Nanobody substitutions against the sulfur carrier protein ThiS

A valine, the last side chain before a tail of three glycines, is the most distinctive residue of this site on ThiS, a sulfur carrier protein from Planctomycetota. The site also takes in neighboring strands and a lysine and arginine on a helix.

Target sequence: MKLTLNGDEYSLPDDDWTVADLLEHLGLGGQAVAVEVNKQLVPKRRHDETNLTDGDVVEVVTLVGGG

Starting nanobody: QVQLVETGGGLVQPGGSLRLSCTASGYISDNDTLNWVRQAPGKGLEWLSGIGVGSGETYYVDSVKGRFTISRDNAKNTLYLQMNSLQPDDTAVYFCARVEHLREGDYEDYWGQGTQVTVSS

Numbering runs sequentially along each chain and follows no antibody scheme. At the start, binder T33, N35, W47 and Y59 surround that valine, target V64. The binder's framework residues Q39, L45 and W111 meet the strands, while its CDR3 reaches target Q31 through V33, P43 and K44.

Each mutant is made from, and compared with, the incumbent, the best design so far. All structures and outcomes here are predictions, and real binding may differ.

1. G105D is computed to be neutral. This CDR3 position only grazes target G30 as either glycine or aspartate, so the added charge appears to find no partner. The starting design remains the incumbent.

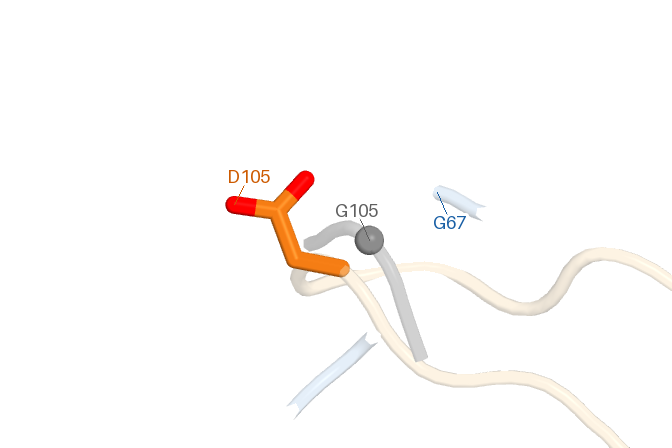
Binder G105D beside target G67, with the old side chain in gray, the new one in orange and target residues in blue. Throughout, dashed lines are the polar contacts of just the one model drawn; the text counts only contacts that most of the models share.

2. G50A+D106E is computed to be favorable and becomes the incumbent. In CDR2, the alanine's methyl rests against target V64, which glycine hardly reached. In CDR3, the glutamate gives up the aspartate's salt bridge to target K44 and merely brushes target G66. Binder H101 gains a hydrogen bond to the G66 backbone, while binder T33 loses its bond to the V64 backbone. Better packing around the valine is a plausible cause, but neither substitution is tested alone.

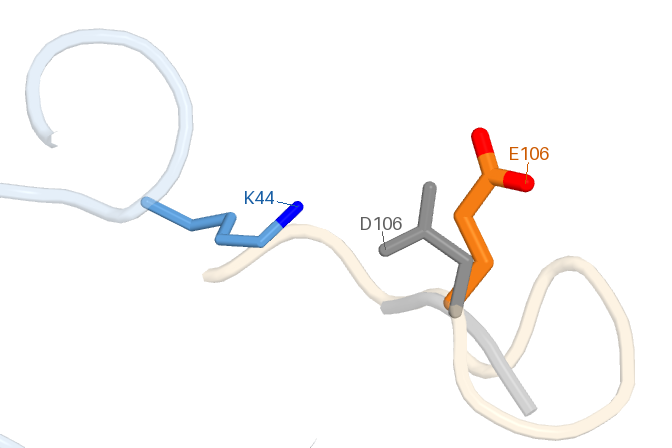
Binder D106E with target K44.

3. H101L makes no appreciable computed difference and is set aside. The CDR3 histidine's hydrogen bond to the backbone of target G66 gives way to faint leucine contact with target G65 and G66, which suggests that the bond contributes little.

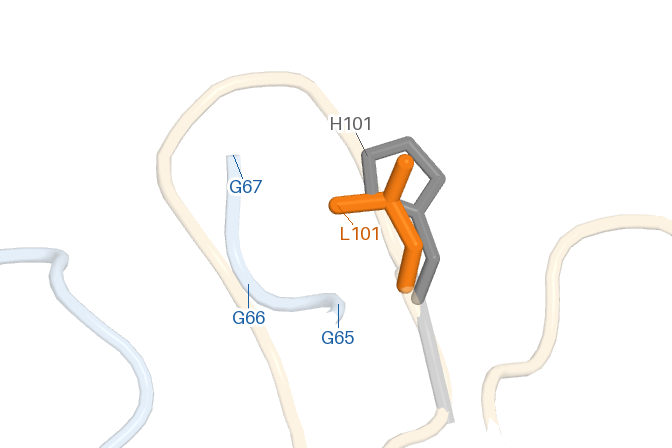
Binder H101L with target G65, G66 and G67.

4. T33A+D109G is computed to be strongly unfavorable. In the incumbent, T33 in CDR1 lies against target V64 and G65, while D109 in CDR3 contacts target P43 and K44 and hydrogen bonds to the lysine's backbone. The mutant cannot be placed reliably on the target, so its contacts are unknown. Trimming both side chains may loosen two anchors at once, though their shares cannot be separated.

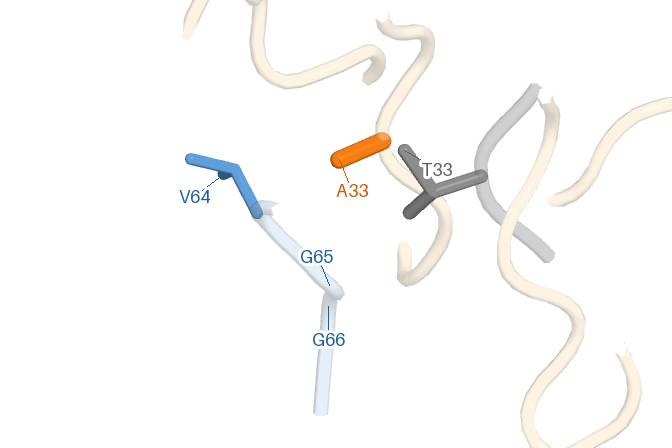
Binder T33A with target V64, G65 and G66.

5. For N35D the computed effect is neutral, and the asparagine stays. That CDR1 residue touches target L63 and hydrogen bonds to the backbone of target V64, whereas aspartate only skims both. Binder T33 and A50 also lose their packing, while binder Y59 gains target G65. The contacts do not explain why these losses cost so little.

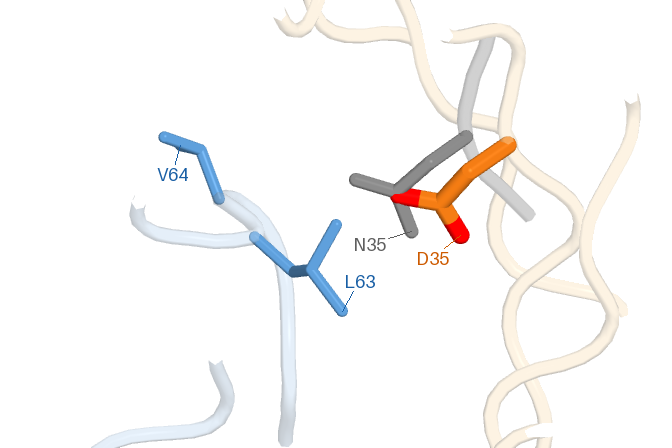
Binder N35D with target L63 and V64.

6. T33L+H101S comes out as unfavorable in the computation. Leucine keeps the threonine's contacts with target V64 and G65, but the short serine scarcely reaches target G66 and loses the histidine's hydrogen bond. Since H101L lost that bond without penalty, extra bulk at binder position 33 or reduced bulk at 101 seems a likelier cause.

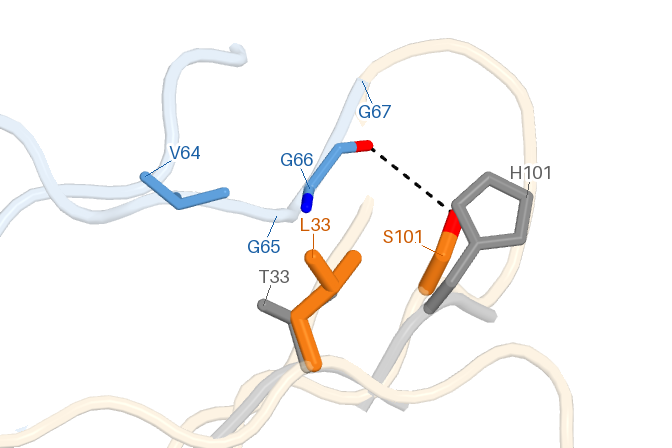
Binder T33L+H101S with target V64 through G67.

7. A50I is computed to be unfavorable. Alanine sits against target V64, but isoleucine loses that contact and only grazes target G65. Binder T33 comes away from both residues, and binder N35 from target L63. The branched side chain is probably too large for the space beside the valine.

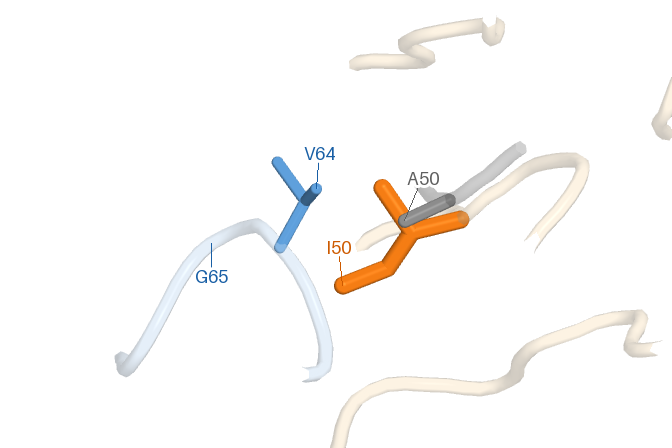
Binder A50I with target V64 and G65.

8. With N35I, the computed result is again unfavorable. Isoleucine retains contact with target L63 but cannot hydrogen bond to the backbone of target V64. Binder W47 trades packing on V64 for a bond to the L63 backbone, and binder T33 and L45 lose target G65 and A34, respectively. Because aspartate was tolerated here, shape or polarity may matter more than the bond itself.

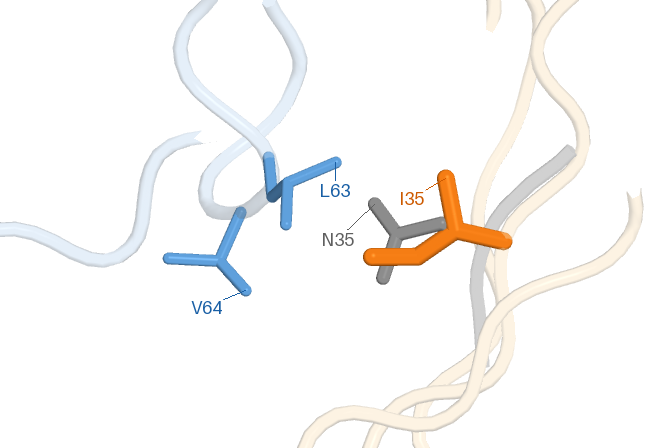
Binder N35I with target L63 and V64.

9. H101Q is computed to be neutral and is not kept. Glutamine leans on target G66 where histidine hydrogen bonded to its backbone, apparently an even exchange.

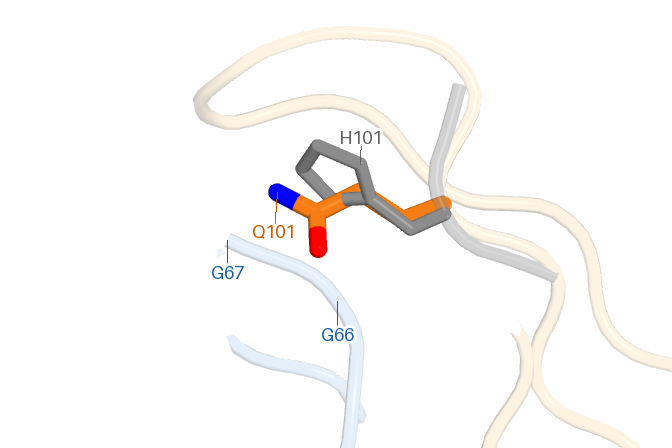
Binder H101Q with target G66 and G67.

10. E108R leaves the computed standing essentially unchanged. The CDR3 glutamate is only marginally in touch with target K44 and R45, and arginine makes no consistent target contact. Such loose engagement may be why reversing the charge beside two basic residues costs nothing evident. Glutamate stays.

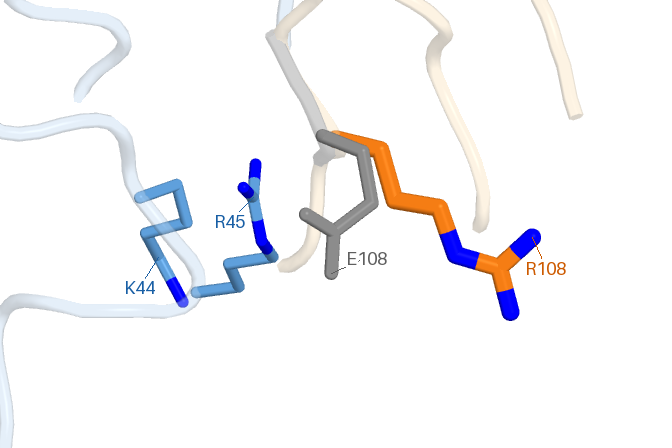
Binder E108R with target K44 and R45.

11. Y107M+E108D is computed to be unfavorable. The CDR3 tyrosine hydrogen bonds to the backbone of target Q31 and V33 and lies against target Q31, A32, K44 and G66. Methionine keeps only the packing with Q31 and A32, and binder D109 stops packing against K44. Aspartate at binder position 108 is as peripheral as glutamate was, so I suspect the lost ring, although the pair cannot prove it.

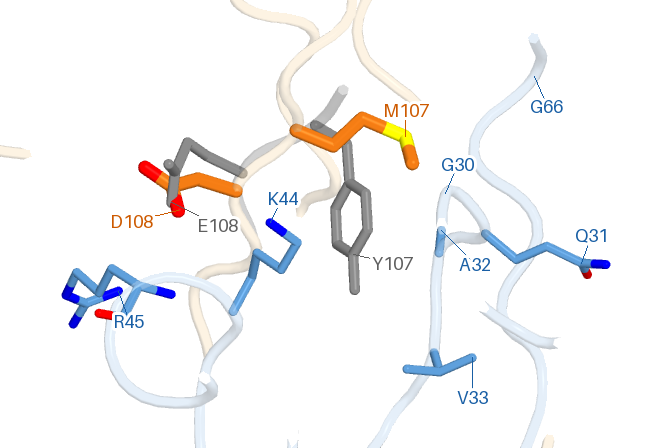
Binder Y107M+E108D with target G30 through V33, K44, R45 and G66.

12. H101Y, computed to be favorable, gives a new incumbent. In place of the histidine's hydrogen bond, tyrosine lies along target G66 and G67. Binder N31 gains a backbone-to-backbone hydrogen bond with G67, and binder T33 recovers its bond to the backbone of target V64. Glycines leave their peptide groups exposed, and a broad aromatic ring probably covers them better than histidine, leucine or glutamine does.

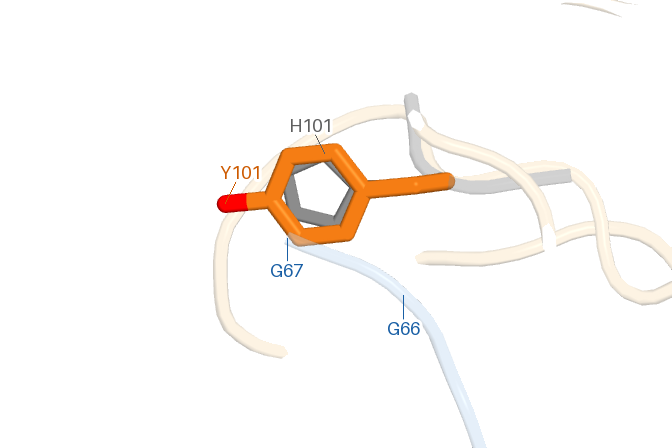
Binder H101Y with target G66 and G67.

13. Y107F is also computed to be favorable and is carried forward. Without the hydroxyl, the residue loses its hydrogen bonds to target Q31 and V33, keeps its packing against target Q31 and A32, and exchanges target K44 for G65. Binder E108 now contacts K44 and hydrogen bonds to the backbone of target K44 and R45, while binder V99 and D109 lose packing on G65 and K44, respectively. The gain may come from CDR3 resettling against the helix.

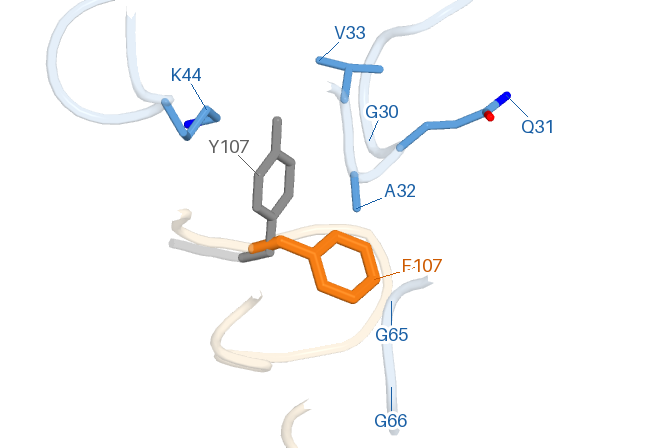
Binder Y107F with target G30 through V33, K44, G65 and G66.

14. The pair N31V+T33V is computed to be neutral, so the incumbent stands. In CDR1, position 31 loses its packing and backbone hydrogen bond with target G67. Valine at binder position 33, similar in shape to threonine, still meets target V64 and G65 but forms no hydrogen bond, and binder V99 regains G65. These CDR1 bonds seem dispensable when the packing around the target valine survives.

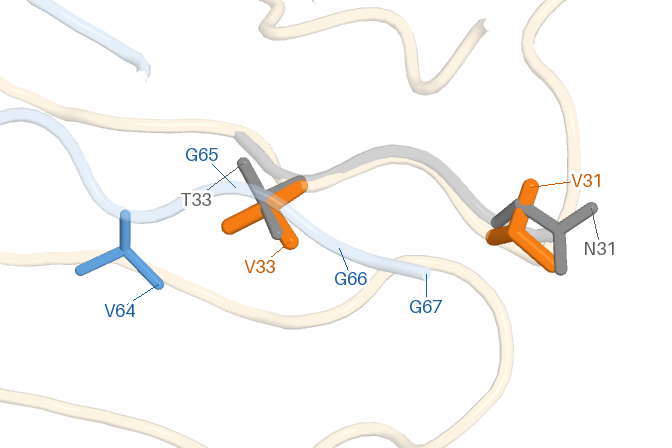
Binder N31V+T33V with target V64 through G67.

15. Y110E proves strongly unfavorable in the computation. This CDR3 tyrosine only brushes target R45, and glutamate finds no lasting partner, so direct contacts do not explain the size of the loss. Further away, binder N31 loses its bond to target G67, binder T33 its packing on target V64, and binder Y101 its packing on target G66. Binder Y101 and F107 pick up target A32 and K44, respectively. Perhaps the tyrosine supports the shape of the loop.

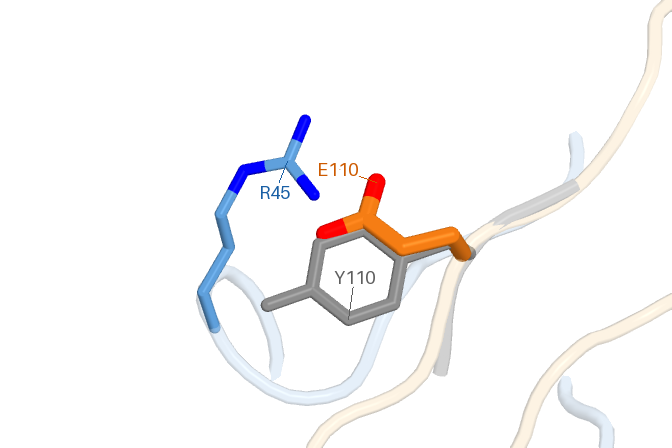
Binder Y110E with target R45.

16. N35W is computed to be strongly unfavorable. Tryptophan leaves the asparagine's partners, target L63 and V64, for target A32, V33 and A34. Binder T33 loses its hold on V64 and binder N31 its bond to target G67, although binder F107 gains target K44. The large ring seems to displace the target's tail.

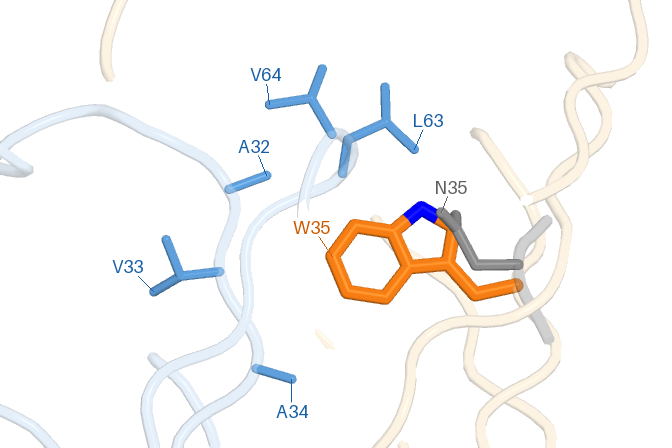
Binder N35W with target A32, V33, A34, L63 and V64.

17. For A50G+E108D, the computed outcome is unfavorable. Glycine removes the methyl that rested on target V64. Binder E108 by now has packing and backbone hydrogen bonds with target K44 and R45, plus a salt bridge to R45, whereas the shorter aspartate hardly reaches either. Binder V99 gains target A32, evidently without compensating. Either substitution, or both, could be responsible.

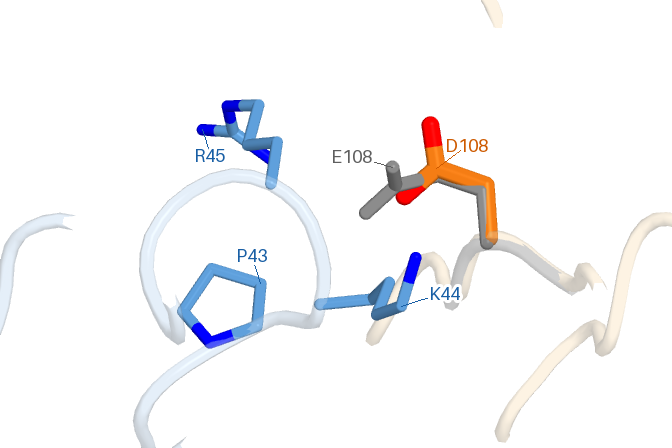
Binder E108D with target P43, K44 and R45.

The best design overall is mutant 13, which carries G50A+H101Y+D106E+Y107F. It is computed to be far more favorable than the start, and its interface is predicted with confidence.

Final nanobody: QVQLVETGGGLVQPGGSLRLSCTASGYISDNDTLNWVRQAPGKGLEWLSAIGVGSGETYYVDSVKGRFTISRDNAKNTLYLQMNSLQPDDTAVYFCARVEYLREGEFEDYWGQGTQVTVSS

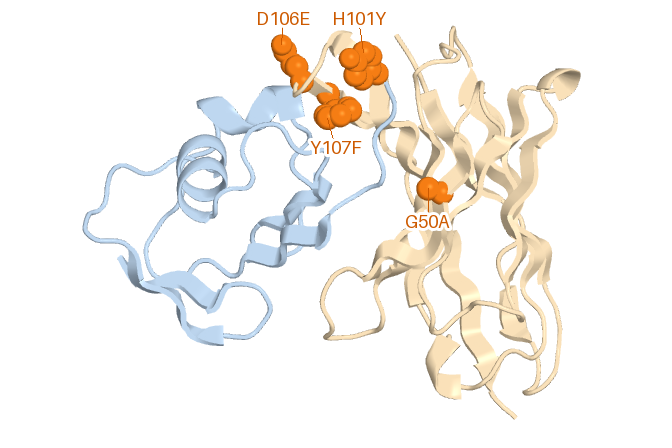
The whole final complex, with the target in pale blue, the binder in pale orange and side chains that differ from the start as orange spheres.

The predictions favor a binder that fits closely around target L63 and V64, covers the glycine tail and reaches the basic helix. Binder T33, N35, W47, A50, Y59 and V99 provide that close fit. Position 50 does best with alanine, position 35 with a small polar side chain, and position 33 with something of threonine's size. Framework residues Q39, L45, F95 and W111 extend the interface over target A34, E36 and L41, though none is varied here.

In the binder's CDR3, the predictions favor tyrosine at 101 along the glycines and phenylalanine at 107 against target Q31 and A32. Binder E108 and D109 engage the helix, although the evidence for needing them comes only from paired substitutions. The changes to avoid are bulky hydrophobic residues at binder positions 35 and 50, trimming 33 and 109 together, and glutamate in place of Y110, a residue that appears to matter despite its slight contact with the target.